The target is a PD(D/E)XK endonuclease domain-containing protein. Its site is a largely hydrophobic surface of helices and loops, bordered by charged side chains.

Target sequence: MAHLKETIGKYSELIARAALMASGWQAVSKAETEESFDISARDPGTGEWKTFQVKTIRDRREDRGYLTVEGRKGDGQPYTTDDVDFFIGVLIGEGDFPRVWMFDNRGITDYWGPSDREGKRWVEMDLNFMREDFAENNEAEAV

Starting minibinder, 82 residues: EEEEEEEEEEEEEEEQLIEFVKELKDVIKLFIKQIKKNKDKEEKKLFIKKIEVLKAFLQALLKQSKDKSVQKEVKEALKEVQ

Backbone model:
């Protein structure tokens, strides 16, 4: 169980890095273990370096009507705005291609999206060209 | 002097891509191990789907990269994980 949870976390981080690369972010790199963020990358429009924390999205649409991300560190405290610039939320569906959103770290513990006031702050990241390659490969094998 | 900084940045980006490819390969291998250990067909299907997602990332990098070192690393990773 613990090893599987770690592996799913690594999967989410790889998806987030792929989404950043697909969106044009530069020098997308994994942070060192002791850093307060998971990923660093350079904004292609401004040249500024930004930091990202990856979170697996909790799907509360059935009982609450929204998706949630917990913005807590291991000690239960929120990530401060000095700890990390952005969150990247990864929604891992059953059998579906994952979906990814980016939003600002605001120093709070709970984020809700994407379809309410908080949802205006969540920007979905485009992975469509990778999804298209996935579908083409499956079609070719079916011949 | 500006040329040297640009070359260093390009080498750093190449290193980050190569490391990303190696990590994709490693996580695919971890999922393959989970499939071999798991007796539940429905759970196996979920791991297989995740593997296919990561393989799609590798294939996209192979198609779009102009860097021969990155292309070589991707081809080796795809061979190892079949």
């Amino acid at each position: 169980m613990a090893h599987l949870k770690e592996t799913i976390g690594k999967y989410s981080e790889l998806i987030a890095r792929a989404a950043l690369m697909a969106s044009g972010w530069q020098a997308v790199s994994k942070a060192e273990t002791e850093e307060s963020f998971d990923i660093s990358a350079r904004d292609p429009g401004t040249g500024e370096w930004k930091t990202f924390q990856v979170k697996t999205i909790r799907d509360r649409r059935e009982d609450r009507g929204y998706l949630t991300v917990e913005g807590r560190k291991g000690d239960g405290q929120p990530y401060t705005t000095d700890d990390v610039d952005f969150f990247i939320g990864v929604l891992i569906g059953e059998g579906d291609f994952p979906r990814v959103w980016m939003f600002d770290n605001r120093g709070i513990t709970d984020y809700w999206g994407p379809s309410d006031r908080e949802g205006k702050r969540w920007v979905e990241m485009d992975l469509n060209f990778m999804r298209e390659d996935f579908a083409e490969n499956n079609e070719a094998e079916a011949v | 002097e500006e040329e040297e900084e640009e070359e260093e940045e390009e080498e750093e980006e190449e290193e980050q891509l190569i490391e990303f490819v190696k990590e994709l390969k490693d996580v695919i291998k971890l999922f393959i191990k989970q499939i071999k250990k798991n007796k539940d067909k429905e759970e196996k299907k979920l791991f297989i789907k995740k593997i296919e997602v990561l393989k799609a990332f590798l294939q996209a990098l192979l198609k779009q990269s102009k860097d021969k070192s990155v292309q070589k690393e991707v081809k080796e990773a795809l061979k190892e994980v079949q």

Nothing here is measured: structures and outcomes alike are computed predictions. Two binder helices meet the site, the first carrying F20 and the second F57. Each candidate makes substitutions in the best design so far, and the contact partners named are always target residues.

## Candidate 1

Problem: Binder K49 touches G95, Q64 touches F129, and Q59 has no steady partner. What does K49R+Q59F+Q64Y do?

Solution: The prediction is essentially unchanged. R49 and Y64 keep the same partners, and F59 reaches N137 without evident benefit.

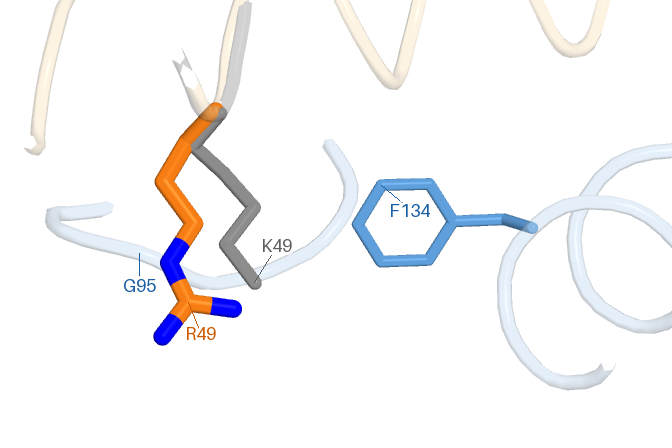
K49R beside target G95 and F134, with the old side chain gray, the new orange and the target blue. Each close-up shows one of several predicted models, with close polar atoms joined by dashes; the discussion ignores those that don't recur across predictions.

## Candidate 2

Problem: Next to K49, binder K50 lies against I8 and Y11. How does K49N+K50A fare?

Solution: It gives a predicted loss. N49 only grazes the target loop and A50 keeps just Y11, suggesting that the long lysine stems supply useful packing.

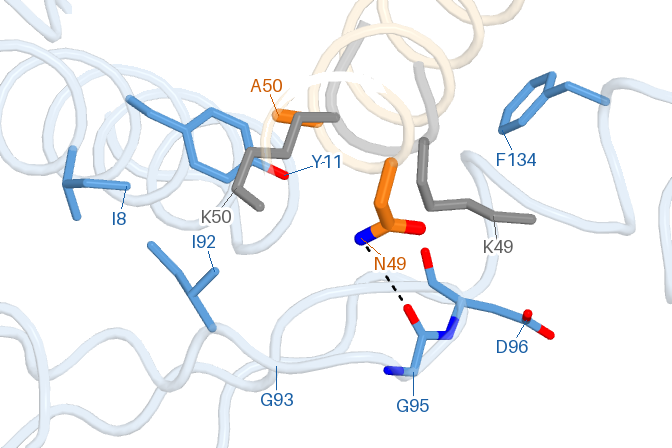
K49N+K50A near target I8, Y11 and G95.

## Candidate 3

Problem: Binder E52 rests on F134, while Q59 lacks a partner. What follows from E52L+Q59T?

Solution: Little changes. L52 adds N137 and N138, and T59 brushes D133, but these peripheral contacts seem to matter little.

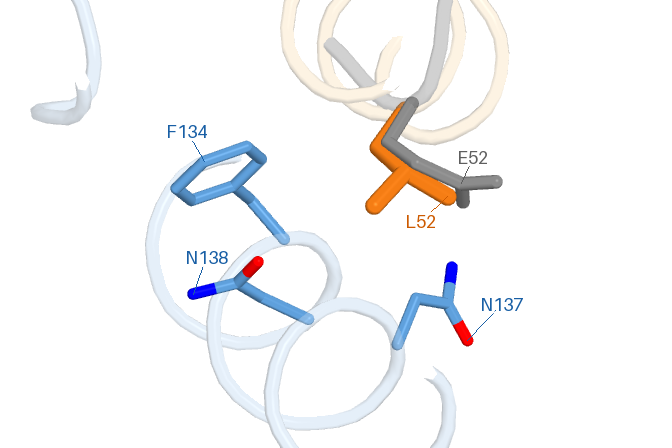
E52L with target F134, N137 and N138.

## Candidate 4

Problem: Binder L24 and V27 share L14, and E52 meets F134. What about L24F+V27I+E52D?

Solution: The result is level. F24 keeps L14 and I27 adds K10. D52 makes a backbone hydrogen bond with N137 but approaches E141, whose like charge may offset any benefit.

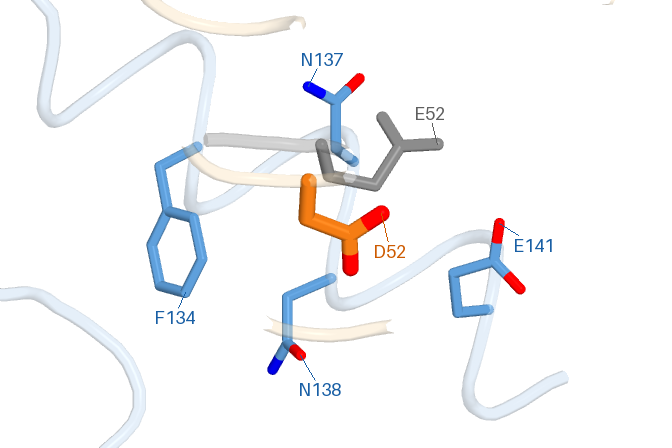
E52D near target F134, N137 and E141.

## Candidate 5

Problem: Binder E13 touches A27, and Q59 has no regular contact. What does E13L+Q59L do?

Solution: A loss is predicted. Neither leucine settles on the target, so both probably leave hydrophobic surface exposed.

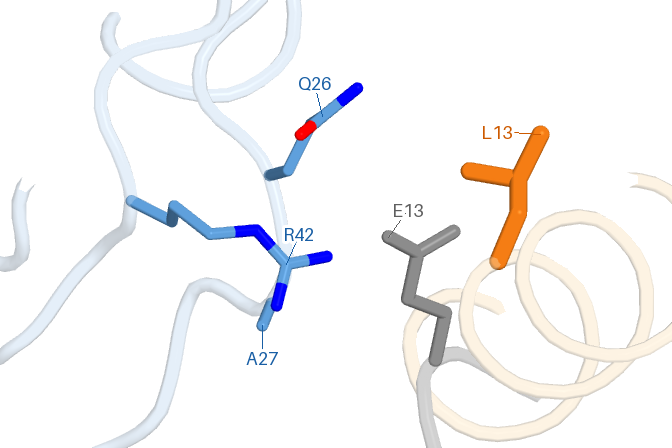
E13L near target Q26, A27 and R42.

## Candidate 6

Problem: Binder E13, L46 and A56 contact A27, E94 and F134, respectively. How does E13W+L46N+A56S compare?

Solution: It comes out about even. W13 spreads across M21, A27 and V28, while N46 and S56 lose their old partners, so the effects may cancel.

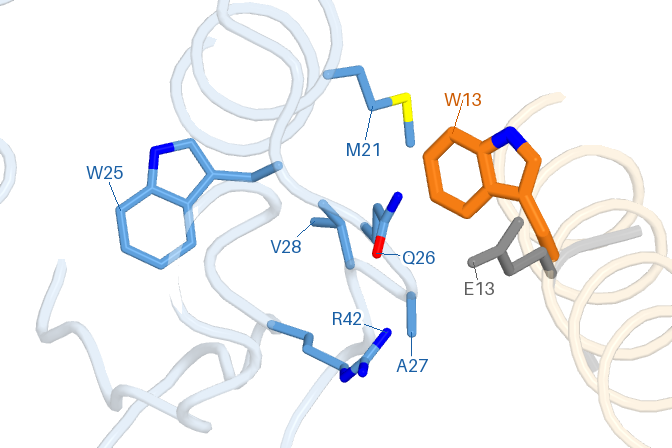
E13W with target M21, A27 and V28.

## Candidate 7

Problem: Binder L46 meets E94, V53 meets F97 and P98, and L54 meets Y11. What comes of L46K+V53M+L54I?

Solution: The predicted loss is large, despite a salt bridge from K46 to E94. M53 reaches further, I54 nearly leaves Y11, and binder F20 loses A18. The reshaped side chains may disturb the central fit.

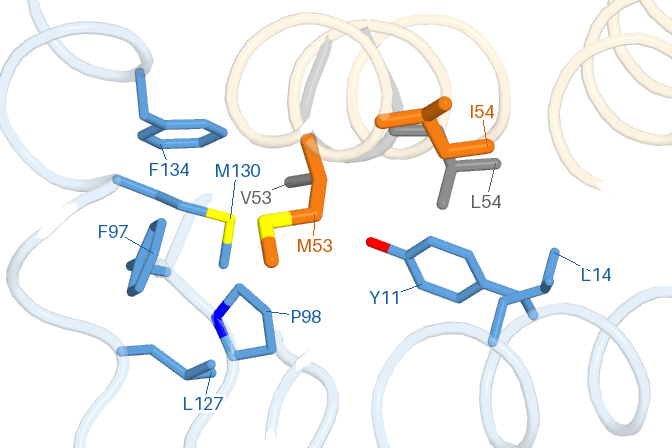
V53M+L54I among target Y11, F97 and P98.

## Candidate 8

Problem: Binder F20 sits among L14, R17, A18 and M21; E23 pairs with R17 and K30; F57 contacts I15, A18, F97 and M130. What does F20W+E23L+F57K do?

Solution: It brings a large predicted loss, and the binder cannot be reliably placed. Crowding, lost salt bridges and a buried charge are all plausible causes.

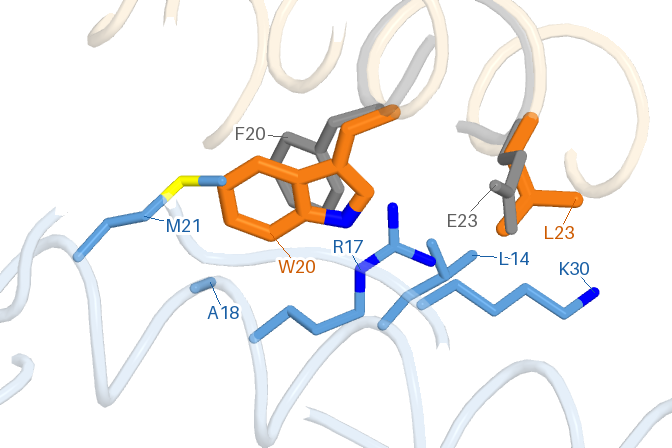
F20W+E23L laid onto the earlier pose, near target R17, M21 and K30.

## Candidate 9

Problem: Binder E9 grazes R42, Q16 touches S29, and V53 rests on F97 and P98. What about E9M+Q16Y+V53W?

Solution: A large predicted loss follows. M9 remains marginal and Y16 adds A27, while W53 trades P98 for M130 and F134. Binder L24 loses L14, perhaps because tryptophan wedges the surfaces apart.

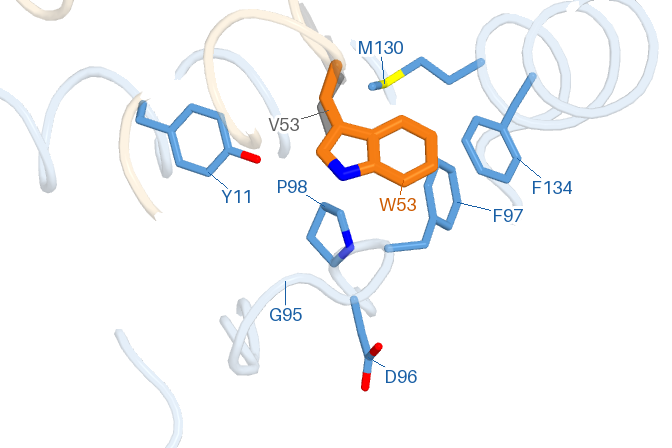
V53W among target F97, M130 and F134.

## Candidate 10

Problem: Binder V27 touches L14, and E52 touches F134. How does V27I+E52Y fare?

Solution: The outcome is a predicted loss. I27 adds K10 and Y52 hydrogen-bonds to N137 and E141, but binder F20, V53 and F57 shed contacts. Packing at the edge may come at the centre's expense.

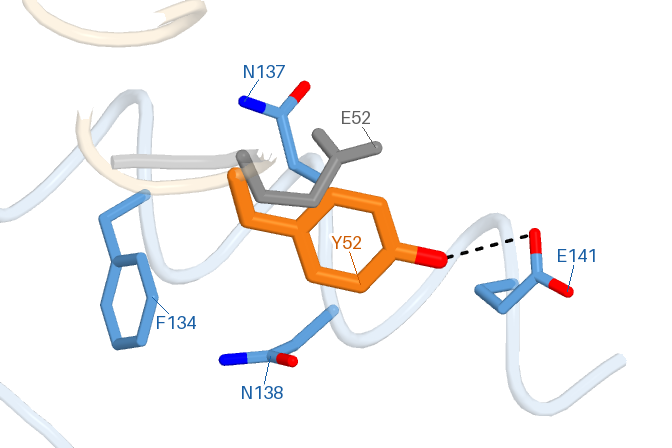
E52Y with target F134, N137 and E141.

## Candidate 11

Problem: Binder F20 lies between L14 and M21, E23 pairs with R17 and K30, and A56 meets F134. What follows from F20Q+E23F+A56L?

Solution: There is a large predicted loss, with no dependable binding arrangement. Removing the ring at 20 and the charge at 23 probably unseats the first helix, though L56 could contribute.

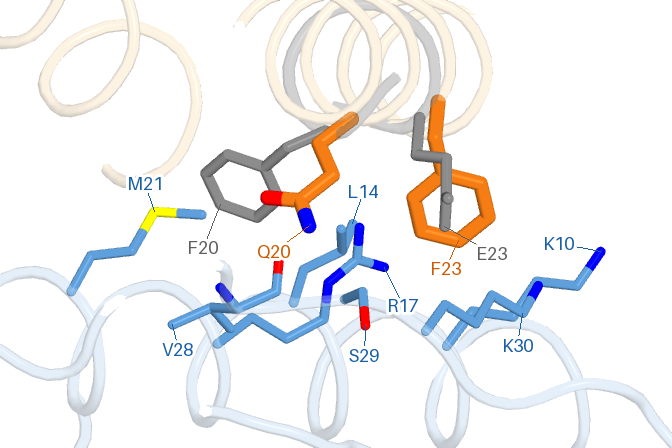
F20Q+E23F laid onto the earlier pose, near target L14, R17 and K30.

## Candidate 12

Problem: Binder V27 contacts L14, and V53 contacts F97 and P98. What does V27M+V53W do?

Solution: It yields a predicted loss. M27 adds K10 and Y11, and W53 extends to I15 and M130, while binder F57 loses I15. Bulk at 53 again appears to displace neighbours.

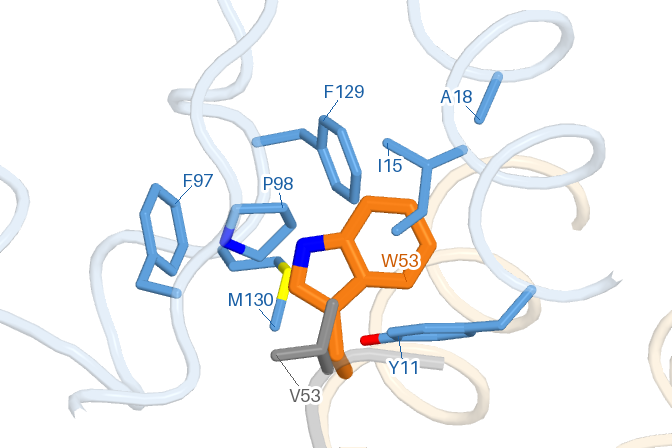
V53W among target I15, F97 and M130.

## Candidate 13

Problem: Binder E1 has no steady partner, A56 touches F134, and F57 contacts I15, A18, F97 and M130. How does E1H+A56M+F57I compare?

Solution: A predicted gain makes this the best design so far, and all three substitutions carry forward. M56 spans M130, D133 and F134, I57 retains A18 and M130, and H1 stays unengaged. Shifting bulk from 57 to 56 may seat the second helix better, although no substitution is tested alone.

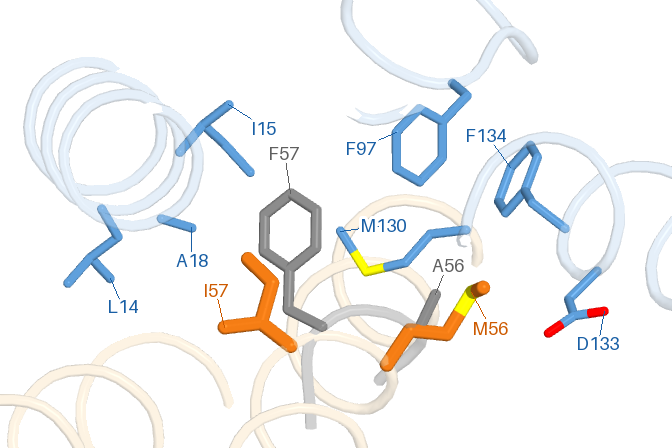
A56M+F57I with target A18, M130, D133 and F134.

## Candidate 14

Problem: Binder F20 lies between L14 and M21, while E52 now touches F134 and hydrogen-bonds to N137 and N138. What about F20K+E52V?

Solution: The predicted loss is large, and the binder's placement becomes uncertain. Since position 52 accepts several other residues, the likelier cause is lysine's charge on a hydrophobic patch.

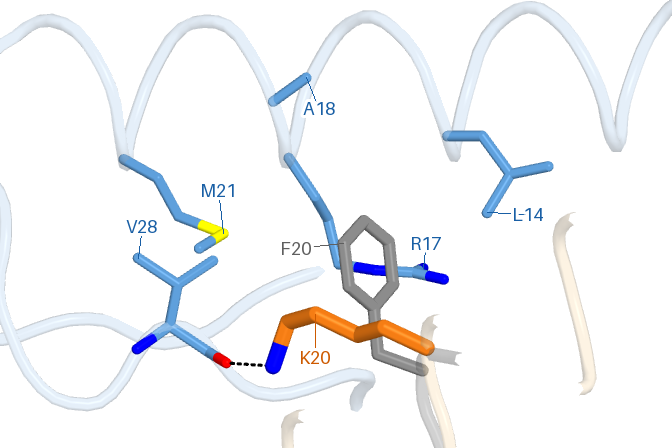
F20K near target L14, R17, A18 and M21.

## Candidate 15

Problem: Binder E52 and M56 both contact F134, among other residues. What comes of E52S+M56I?

Solution: Neither gain nor loss emerges. S52 drops the hydrogen bonds, which suggests they are dispensable, and I56 keeps methionine's partners.

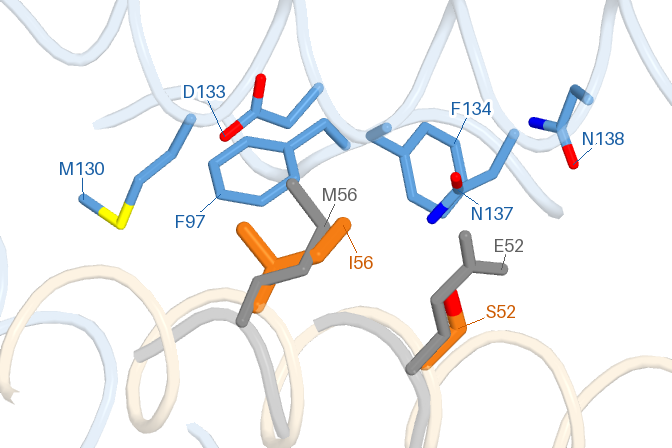
E52S+M56I with target M130, D133 and F134.

## Candidate 16

Problem: Binder F20 and I57 share A18, and E23 pairs with R17 and K30. How does F20N+E23M+I57V fare?

Solution: A large loss is predicted, leaving no trustworthy contacts to inspect. Reduced hydrophobic bulk and the missing negative charge are likely explanations.

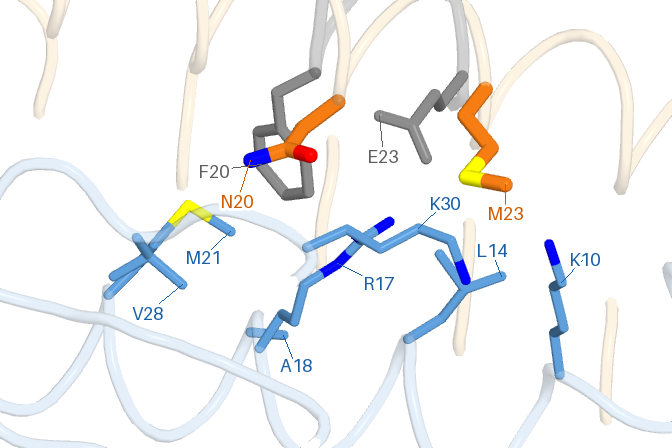
F20N+E23M near target R17, A18, M21 and K30.

## Candidate 17

Problem: Binder Q16 touches S29, and E23 forms salt bridges with R17 and K30. What does Q16A+E23D do?

Solution: It produces a predicted gain, and both substitutions join the best design so far. D23 keeps the salt bridges, A16 meets A27, and binder E9 and E12 engage R42. Shorter side chains may let the first helix settle closer, though their separate effects are unknown.

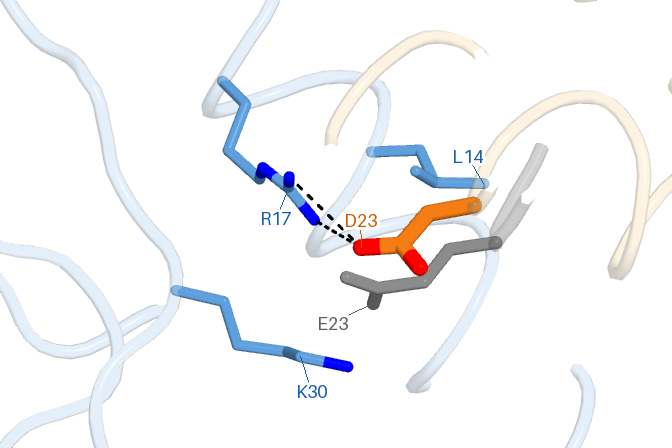
E23D with target L14, R17 and K30.

## Candidate 18

Problem: Binder E9 now rests on R42, while E52 has no lasting contact. What follows from E9H+E52Y?

Solution: The prediction holds steady. H9 keeps R42 and Y52 only skims F134, so the interface seems little altered.

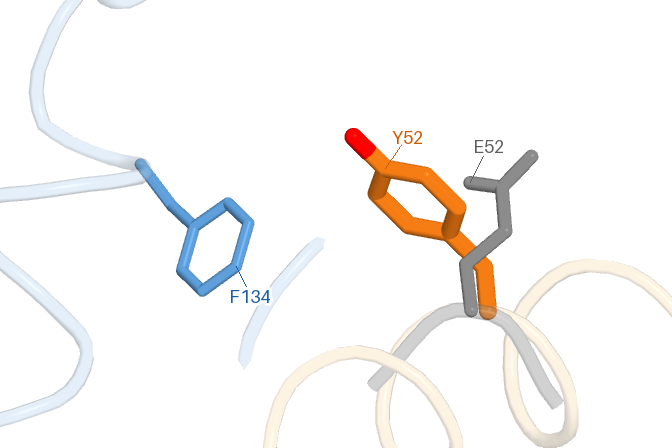
E52Y beside target F134.

## Candidate 19

Problem: Binder A16 touches A27, and K49 now forms a salt bridge with D96. How does A16R+K49L compare?

Solution: It is roughly a tie. R16 adds S29, and L49 lies against G95 and D96. Contacts with target R42 vanish, possibly balanced by new packing on I8 and Y11.

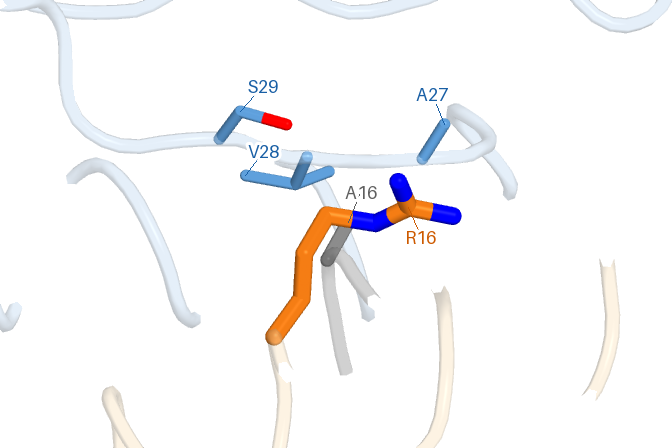
A16R near target A27, V28 and S29.

## The resulting design

The overall best is candidate 17, which carries E1H+Q16A+E23D+A56M+F57I. It shows a predicted gain over the start and has a confidently modelled interface.

Final sequence: HEEEEEEEEEEEEEEALIEFVKDLKDVIKLFIKQIKKNKDKEEKKLFIKKIEVLKMILQALLKQSKDKSVQKEVKEALKEVQ

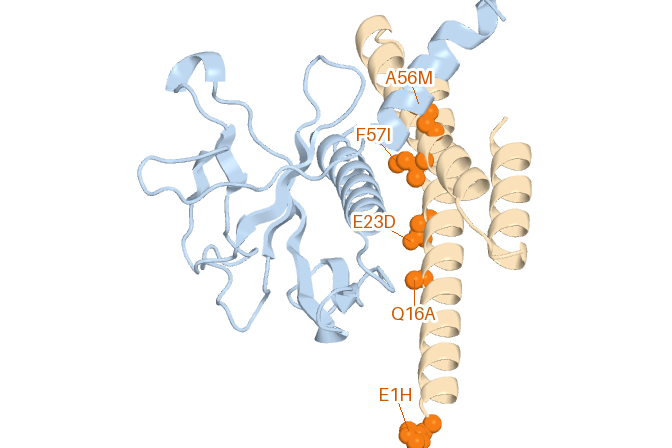
The final complex, with the target pale blue, the binder pale orange and the substituted side chains as orange spheres.

## What this target wants

On the binder's first helix, the predictions favor phenylalanine at 20, against target L14, R17, A18 and M21, and an acidic residue at 23, facing R17 and K30. Aspartate there does well together with alanine at 16. Binder L24, V27 and F31 continue the hydrophobic stripe along target L14 and Y11.

On the second helix, they favor compact valine at 53, leucine at 54, and methionine or isoleucine at 56 alongside isoleucine at 57. These cover target Y11, A18, F97, M130 and F134.

They argue against replacing binder F20, enlarging V53, or shortening K49 and K50 together, although each warning rests on combined substitutions. Extra edge contacts from binder positions 52 and 59 bring no predicted gain, so preserving the central fit appears to matter more than widening the interface.